Substitutions in a nanobody against grapevine expansin

The target was an expansin from Vitis vinifera: MSEAAFAEIAGIHADIVPVQYRRVKCHRNGGMRFTVSGNSHYYQVLITNVGLDGEVVAVKVKGSRTGWIPMARNWGQIWQCNINLEGQPLSFEVTTSSGKTLTSYNVASGNWRFGQTFEGKQF

The starting nanobody, numbered sequentially along its chain, was: EVQLQASGGGLVQPGGSLRLSCAASGITSSIEEMSWYRQAPGKQREVVATIVGRNNTGYQDSVEGRFTISRDMAKNTVYLQMNSLKPEDTAVYFCNAQGFRGNFQNYWGQGTQVTVSS

This is the structural model for those sequences.
């Protein structure tokens, strides 16, 4: 519990509690989760369980036969690339709106299948 | 529809440089991602460099530090500056464009030959 410095100031006036105190939460349970979907023509990852109050603003993926490939946002936290990732262990680099970047190496093994969810690091 | 026209290939000695260009025309407003691929004889086509938006770039490990992808948004043109060329860079180079925002259509240009030899 590193960032839970929330102070309850409910004594005199409950309406004084700033909105920002509501955004200070406990850390997420476990790491970021990466759900791989798509088909043999395009690859998508859904990113969930992201810590901090920042939104994911950039994602890169790396396979064993590729370099770091920037992904394009589709909807919400669904990110896509058209580069063939089949049969390759996958690594993800995630950047939040606060400017923090976290890399999860080889979170999906080379035998991953569409529909599987993998756990990486956490902010 | 999007049409891609690649150019700039040629014969060059090892250590030399080439600059490839790929101009996109047609309905290009949805193009978010552009890439260069290459295919050597008997090999599968592989991604070399990718640019998303104006300046978010990525490179295949074997070319990082030698190749630079860039994009002129006003001209809808992507470039690949290839420096310190090696014989193993010999291939047909293809440009690729991908649509955005719920329509990830995939467009390919004609290839341009790059040959690196003495």
């Amino acid at each position: 519990m590193s960032e839970a410095a929330f102070a309850e100031i409910a004594g005199i006036h409950a309406d004084i509690v700033p909105v920002q105190y509501r955004r200070v939460k406990c850390h997420r349970n476990g790491g970021m989760r990466f759900t791989v979907s798509g088909n043999s023509h395009y690859y998508q990852v859904l990113i969930t369980n992201v810590g901090l109050d920042g939104e994911v603003v950039a994602v890169k993926v790396k396979g064993s036969r590729t370099g770091w490939i920037p992904m394009a946002r589709n909807w919400g936290q669904i990110w896509q690339c058209n580069i063939n990732l089949e049969g390759q262990p996958l690594s993800f680099e995630v950047t939040t709106s606060s400017g923090k970047t976290l890399t999860s190496y080889n979170v999906a093994s080379g035998n991953w299948r569409f529909g599987q969810t993998f756990e990486g690091k956490q902010f | 529809e999007v049409q891609l026209q690649a150019s700039g290939g040629g014969l060059v000695q090892p250590g030399g440089s080439l600059r490839l260009s790929c101009a996109a025309s047609g309905i290009t407003s949805s193009i978010e991602e552009m890439s260069w691929y290459r295919q050597a004889p008997g090999k599968q086509r592989e991604v070399v460099a990718t640019i998303v938006g104006r300046n978010n770039t990525g490179y295949q490990d074997s070319v990082e530090g030698r190749f630079t992808i860039s994009r002129d948004m006003a001209k809808n043109t992507v470039y690949l500056q290839m420096n310190s060329l090696k014989p193993e860079d010999t291939a047909v180079y293809f440009c690729n464009a991908q649509g955005f925002r719920g329509n990830f259509q995939n467009y390919w240009g004609q290839g341009t030959q790059v040959t690196v030899s003495s």

All structures and binding outcomes here are computer predictions, not measurements.

Mutant 1 had isoleucine in place of Tyr59, a CDR2 residue that only grazed target Gly67 and Trp68. The complex showed essentially unchanged predicted binding, and the starting design remained the current lead. Isoleucine grazed the same residues, although binder Thr50 lost contact with target Pro70. The aromatic ring seemed to contribute little at this edge of the interface.

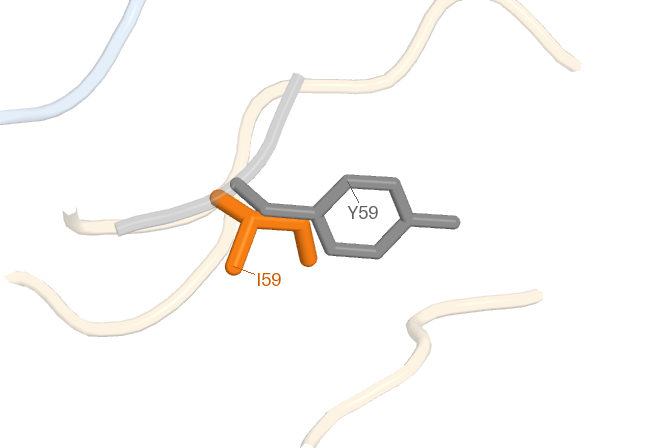
Isoleucine in place of Tyr59, with the old side chain gray and the new one orange; target residues, blue in these close-ups, are too distant to be drawn here. These views use one predicted model apiece and draw its polar contacts as dashes; a bond that most other predictions lack is treated as absent in the text.

Mutant 2 had tyrosine in place of Phe100, whose ring lay against target Ala72 and Arg73 from CDR3. Compared with the current lead, the computed outcome was a loss, and the substitution was dropped. The mutant could not be placed reliably on the target. The added hydroxyl may have crowded the site or been buried without a partner.

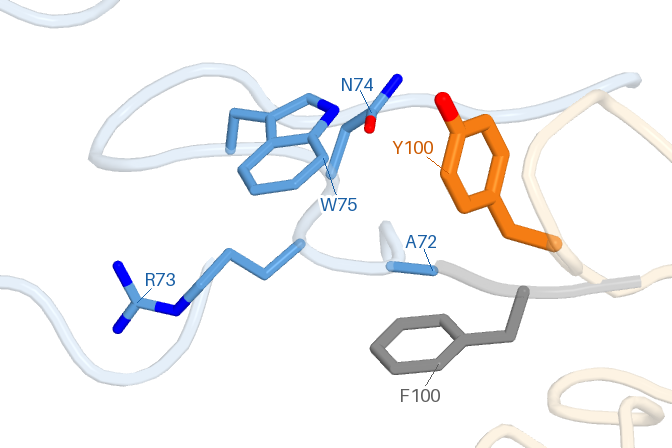
Tyrosine in place of Phe100, overlaid on the earlier pose, with target Ala72, Arg73, Asn74 and Trp75.

Mutant 3 had lysine in place of Gly58 in CDR2 and serine in place of Asn106 in CDR3. The glycine had brushed target Trp68 and Pro70, and the asparagine had brushed target Asn82. Predicted affinity went down, and neither substitution was kept. No dependable pose emerged. A long, charged side chain might not fit where glycine had none, but the serine could also have contributed.

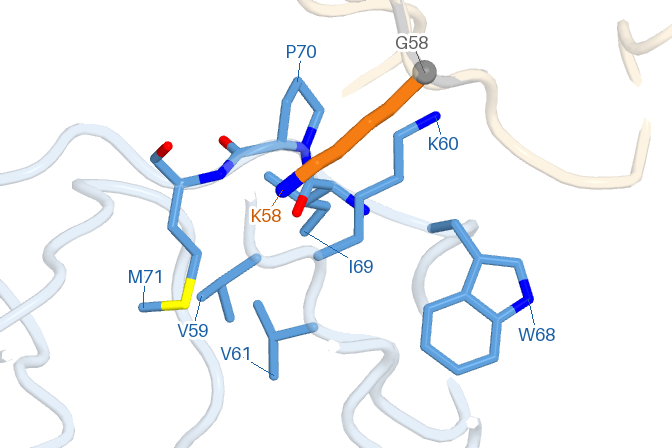
Lysine in place of Gly58, overlaid on the earlier pose, with target residues including Lys60, Trp68 and Pro70.

Mutant 4 had alanine in place of Thr57, a CDR2 residue whose backbone hydrogen-bonded to target Lys60. The model expected binding to rise, and this mutant became the current lead. The hydrogen bond persisted, as it needed no particular side chain. The contacts did not explain the gain, though a smaller residue may have let the loop settle more easily.

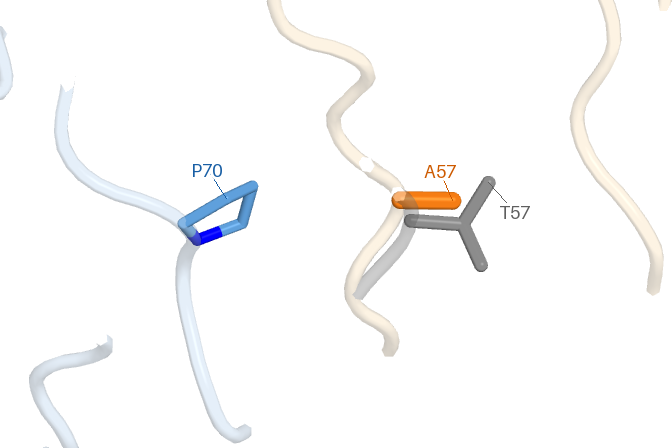
Alanine in place of Thr57, with target Pro70.

Mutant 5 had phenylalanine in place of Gly58 and methionine in place of Gln98. The glycine lay lightly against target Trp68 and Pro70, while the CDR3 glutamine rested on target Asn82 and hydrogen-bonded to it. Relative to the current lead, the pair greatly weakened the predicted association and was discarded. The binding mode was uncertain. Either new bulk at 58 or loss of the polar amide at 98 could have been responsible.

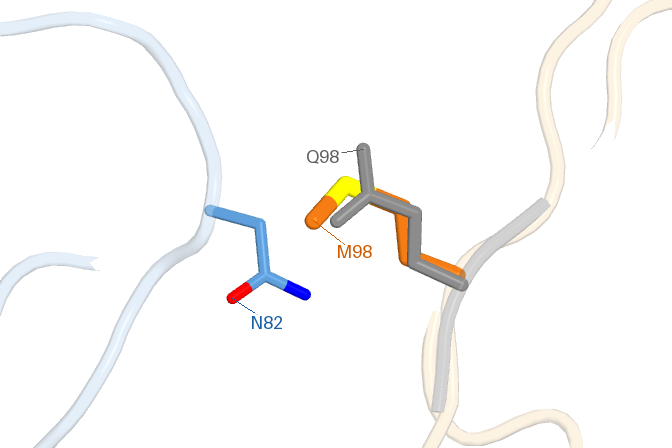
Methionine in place of Gln98, overlaid on the earlier pose, with target Asn82.

Mutant 6 had asparagine in place of Gln98, shortening the side chain that hydrogen-bonded to target Asn82. The complex showed improved predicted binding, and the substitution joined Ala57 in the current lead. Asn98 still touched Asn82 but without the hydrogen bond, and binder Phe104 now reached Asn82 too. The shorter amide may have let CDR3 sit closer, outweighing the lost bond.

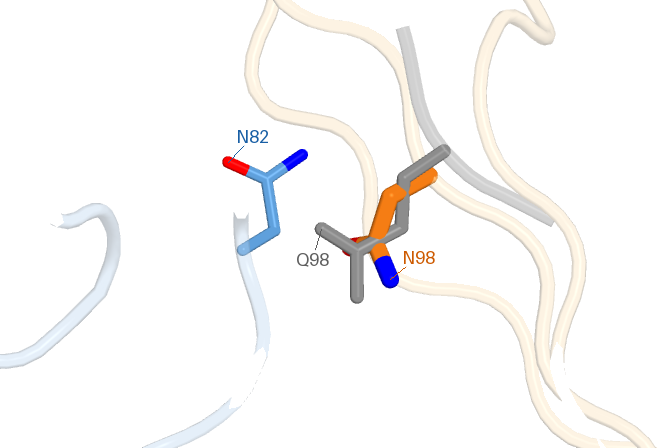
Asparagine in place of Gln98, with target Asn82.

Mutant 7 had threonine in place of Tyr59, still in marginal contact with target Gly67 and Trp68. The computed outcome against the current lead was a gain, and Thr59 was carried forward. The contacts were just as faint afterward and offered no explanation. Since hydrophobic isoleucine had made little difference in the starting design, a small polar residue perhaps suited this peripheral position better.

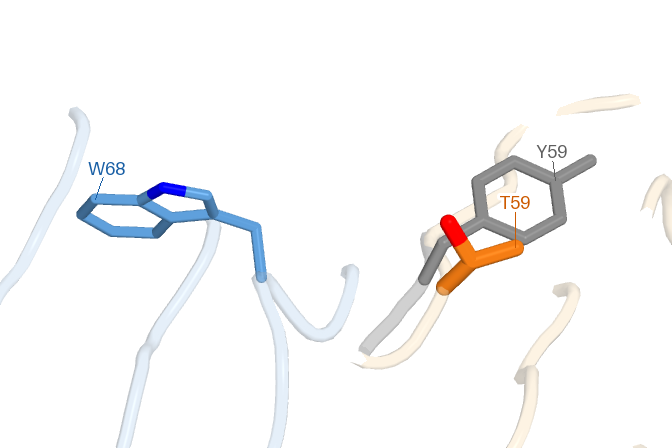
Threonine in place of Tyr59, with target Trp68.

Mutant 8 had methionine in place of Glu33, a CDR1 residue that lay against target Asn82 and hydrogen-bonded to its backbone. Predicted affinity dropped, so the glutamate stayed. Methionine touched target Cys81 instead. Binder Asn96 gained a hydrogen bond to Asn82, but binder Phe100 and Phe104 lost their contacts with target Asn82 and His41, respectively. Methionine is a poor substitute for a carboxylate as a hydrogen-bond acceptor, and losing that anchor probably shifted CDR3.

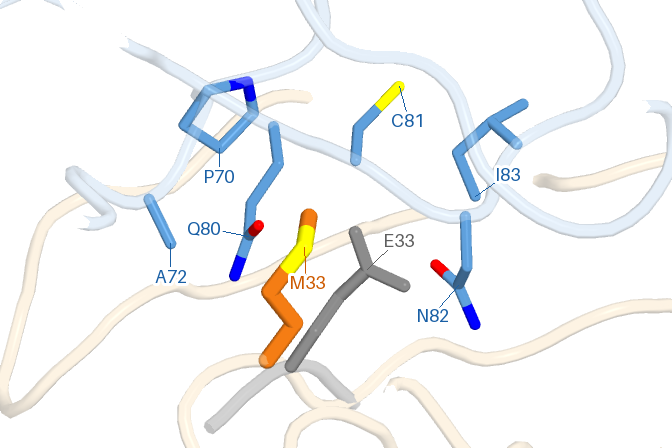
Methionine in place of Glu33, with target residues including Cys81, Asn82 and Ile83.

Mutant 9 had alanine in place of Ser35 in CDR1 and tyrosine in place of Phe104 in CDR3. The serine had skimmed target Ile83, and the phenylalanine had rested against target His41, Tyr42 and Asn82. The model expected binding to rise sharply, and both substitutions entered the current lead. Ala35 still only skimmed Ile83, while Tyr104 kept His41 and Tyr42 but left Asn82. Binder Asn103 gained contact with Tyr42 and a hydrogen bond to target Asn74, and binder Glu33 shifted its packing from Asn82 to Cys81. CDR3 appeared better seated, although neither substitution could be credited alone.

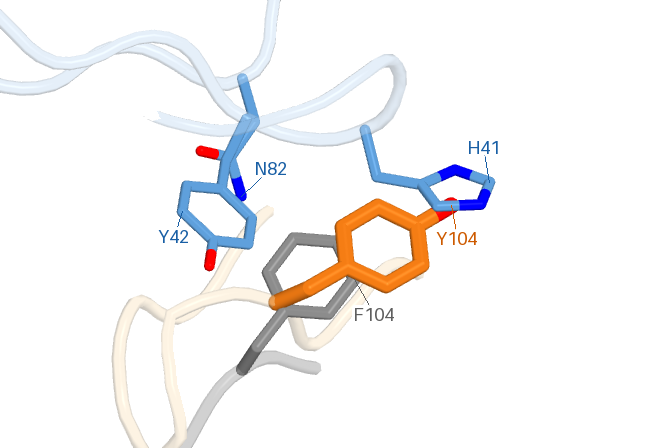
Tyrosine in place of Phe104, with target His41, Tyr42 and Asn82.

Mutant 10 had isoleucine in place of Glu33, which now lay against target Cys81 and Ile83 while hydrogen-bonding to the Asn82 backbone. Relative to the current lead, this greatly weakened the predicted association and was not retained. Isoleucine touched target Ala72 instead. Binder Phe100 traded target Asn82 for Asn74, and binder Asn103 lost its hold on Tyr42 and Asn74. A new hydrogen bond from binder Gln60 to the target Thr66 backbone did not compensate. As with methionine, removing the polar anchor seemed to unsettle CDR3.

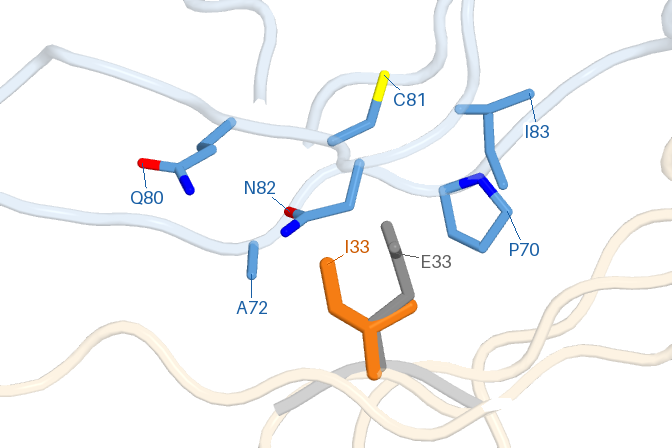
Isoleucine in place of Glu33, with target residues including Ala72, Cys81, Asn82 and Ile83.

Mutant 11 had asparagine in place of Gly58, beside target Trp68 and Pro70, and serine in place of Asn98, which touched target Asn82. The complex showed severely impaired predicted binding, and the current lead stood. The model found no convincing arrangement. Even a modest side chain may have been too much at 58, or serine too short at 98.

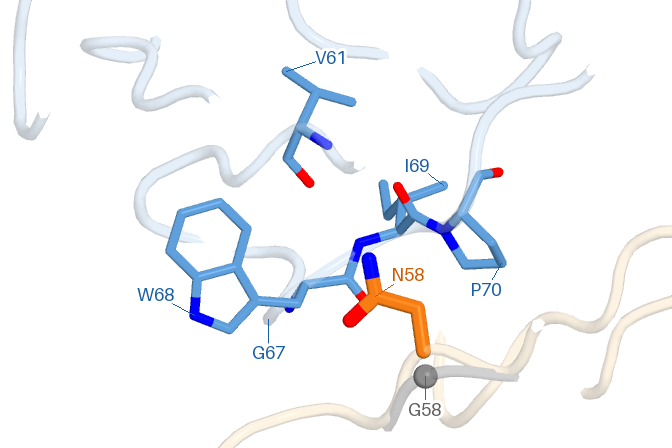
Asparagine in place of Gly58, overlaid on the earlier pose, with target residues including Trp68, Ile69 and Pro70.

Mutant 12 had threonine in place of Glu33 and glutamine in place of Asn98. The glutamate had engaged target Cys81, Ile83 and the Asn82 backbone, and the asparagine had rested on Asn82. The computed outcome was a loss against the current lead, and both were dropped. Thr33 merely grazed target Ala72, while Gln98 hydrogen-bonded to the Asn82 backbone. Binder Arg101 reached target Asn74 and Trp75, but binder Tyr37, Asn56 and Phe100 lost target Ile83, Pro70 and Gln80, respectively. Threonine, though polar, was probably too short to replace glutamate, but the two effects were not separated.

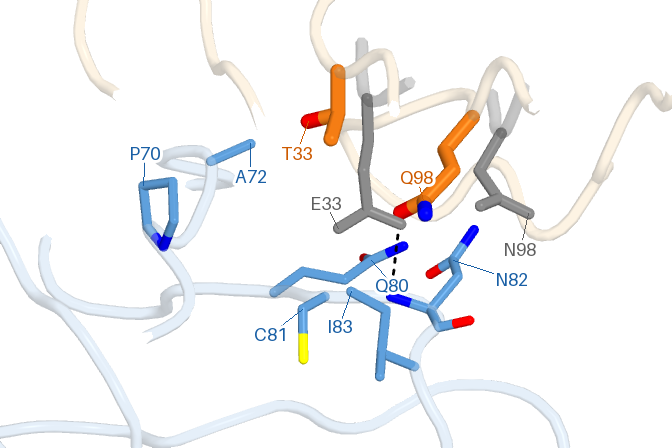
Threonine in place of Glu33 and glutamine in place of Asn98, with target residues including Ala72, Cys81, Asn82 and Ile83.

Mutant 13 had glutamine in place of Asn98, next to target Asn82, and phenylalanine in place of Tyr104, which lay against target His41 and Tyr42. Predicted affinity fell steeply, and neither reversion was kept. Gln98 regained its hydrogen bond to Asn82, but Phe104 touched only Tyr42. Binder Glu33 lost target Cys81, and binder Asn103 lost Tyr42 and Asn74. The contacts gained in mutant 9 thus vanished with Ala35 still present, which suggested a role for the tyrosine hydroxyl, though Gln98 could have shared the blame.

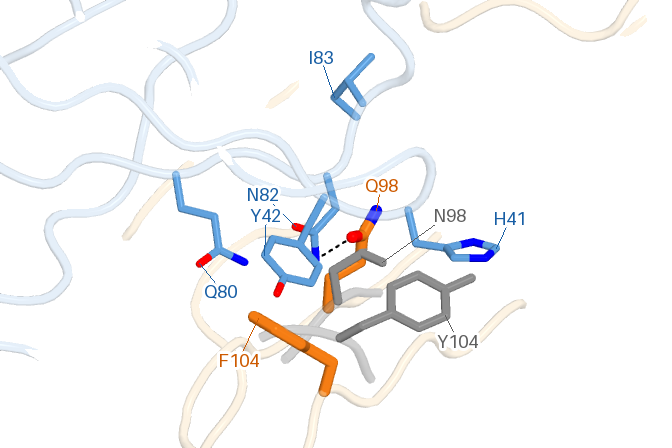
Phenylalanine in place of Tyr104 and glutamine in place of Asn98, with target residues including His41, Tyr42 and Asn82.

Mutant 14 had glutamate in place of Asn56, a CDR2 residue resting on target Pro70. The model expected binding to fall sharply, so asparagine stayed. No trustworthy pose was obtained. A longer, charged side chain may have been costly to bury against the nonpolar proline.

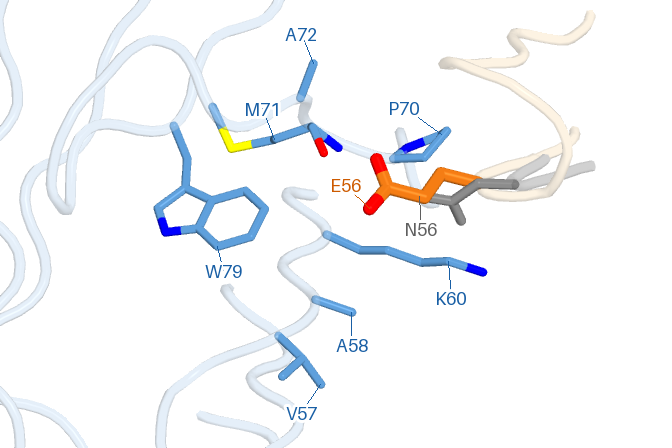
Glutamate in place of Asn56, overlaid on the earlier pose, with target residues including Lys60, Pro70 and Trp79.

Mutant 15 had phenylalanine in place of Thr50 in CDR2 and serine in place of Phe100. The threonine had fitted against target Ile69 and Pro70, and the phenylalanine against target Ala72, Gln80 and Asn82. Relative to the current lead, the pair greatly weakened the predicted association and was set aside. Its position on the target was unresolved. Crowding at 50, a gap left at 100, or both could have accounted for this.

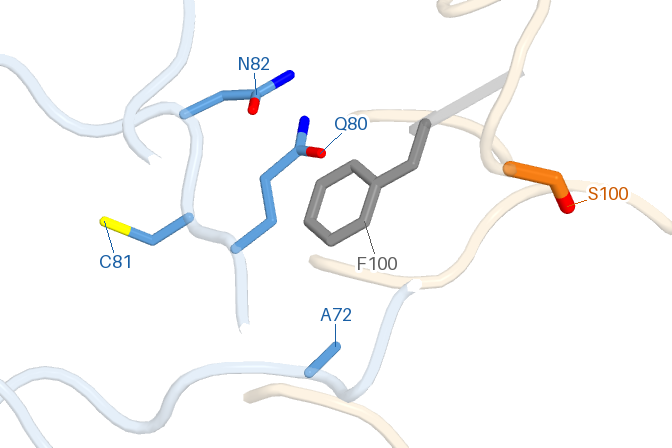
Serine in place of Phe100, overlaid on the earlier pose, with target Ala72, Gln80, Cys81 and Asn82.

Mutant 16 had leucine in place of Gly58, still just in reach of target Trp68 and Pro70. The complex showed severely impaired predicted binding, and glycine was retained. Again no reliable pose emerged, this time from a single substitution. Together with the paired lysine, phenylalanine and asparagine mutants, this suggested that position 58 lacked room for a side chain or needed glycine's backbone flexibility.

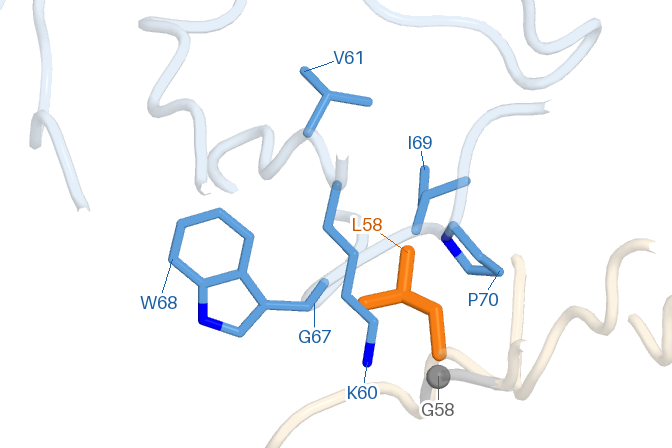
Leucine in place of Gly58, overlaid on the earlier pose, with target residues including Trp68, Ile69 and Pro70.

The best design was mutant 9, carrying Ala35, Ala57, Thr59, Asn98 and Tyr104. It had a confidently modelled interface and far better predicted binding than the start.

Its sequence was: EVQLQASGGGLVQPGGSLRLSCAASGITSSIEEMAWYRQAPGKQREVVATIVGRNNAGTQDSVEGRFTISRDMAKNTVYLQMNSLKPEDTAVYFCNANGFRGNYQNYWGQGTQVTVSS

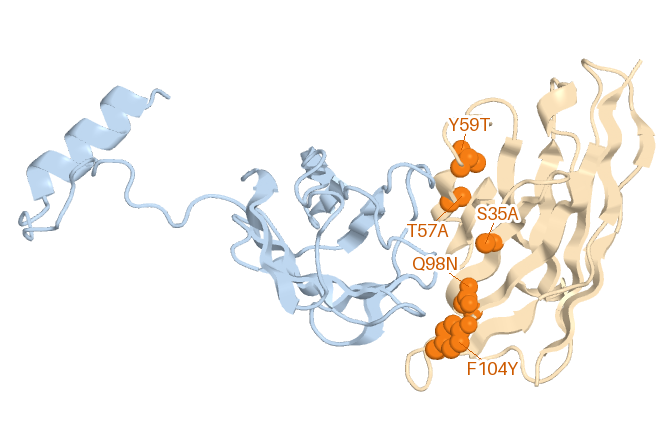
The final complex, with the target pale blue, the binder pale orange and side chains that differ from the start as orange spheres.

Against this expansin, the predictions favored a binder that gripped the Gln80–Ile83 stretch with Glu33 as a long hydrogen-bond acceptor, Asn98 as a short amide and Phe100 as a nonpolar ring. Tyr104, favored together with Ala35, covered target His41 and Tyr42, while binder Asn103 hydrogen-bonded to target Gln44, Asn74 and Gln80. Around target Pro70, the preferred CDR2 was compact, with Thr50, Val52, neutral Asn56, Ala57, Gly58 and small, polar Thr59. Framework contacts completed the modelled interface but were never varied: Tyr37 and Val47 against target Ile83, Gln60 bonded to the backbone of target Arg65 and Gly67, and Asp61 in a salt bridge with target Lys62. The predictions argued against replacing Gly58, putting hydrophobic or short residues at 33, placing a negative charge at 56, adding a hydroxyl to Phe100, or lengthening residue 98 merely to gain a hydrogen bond.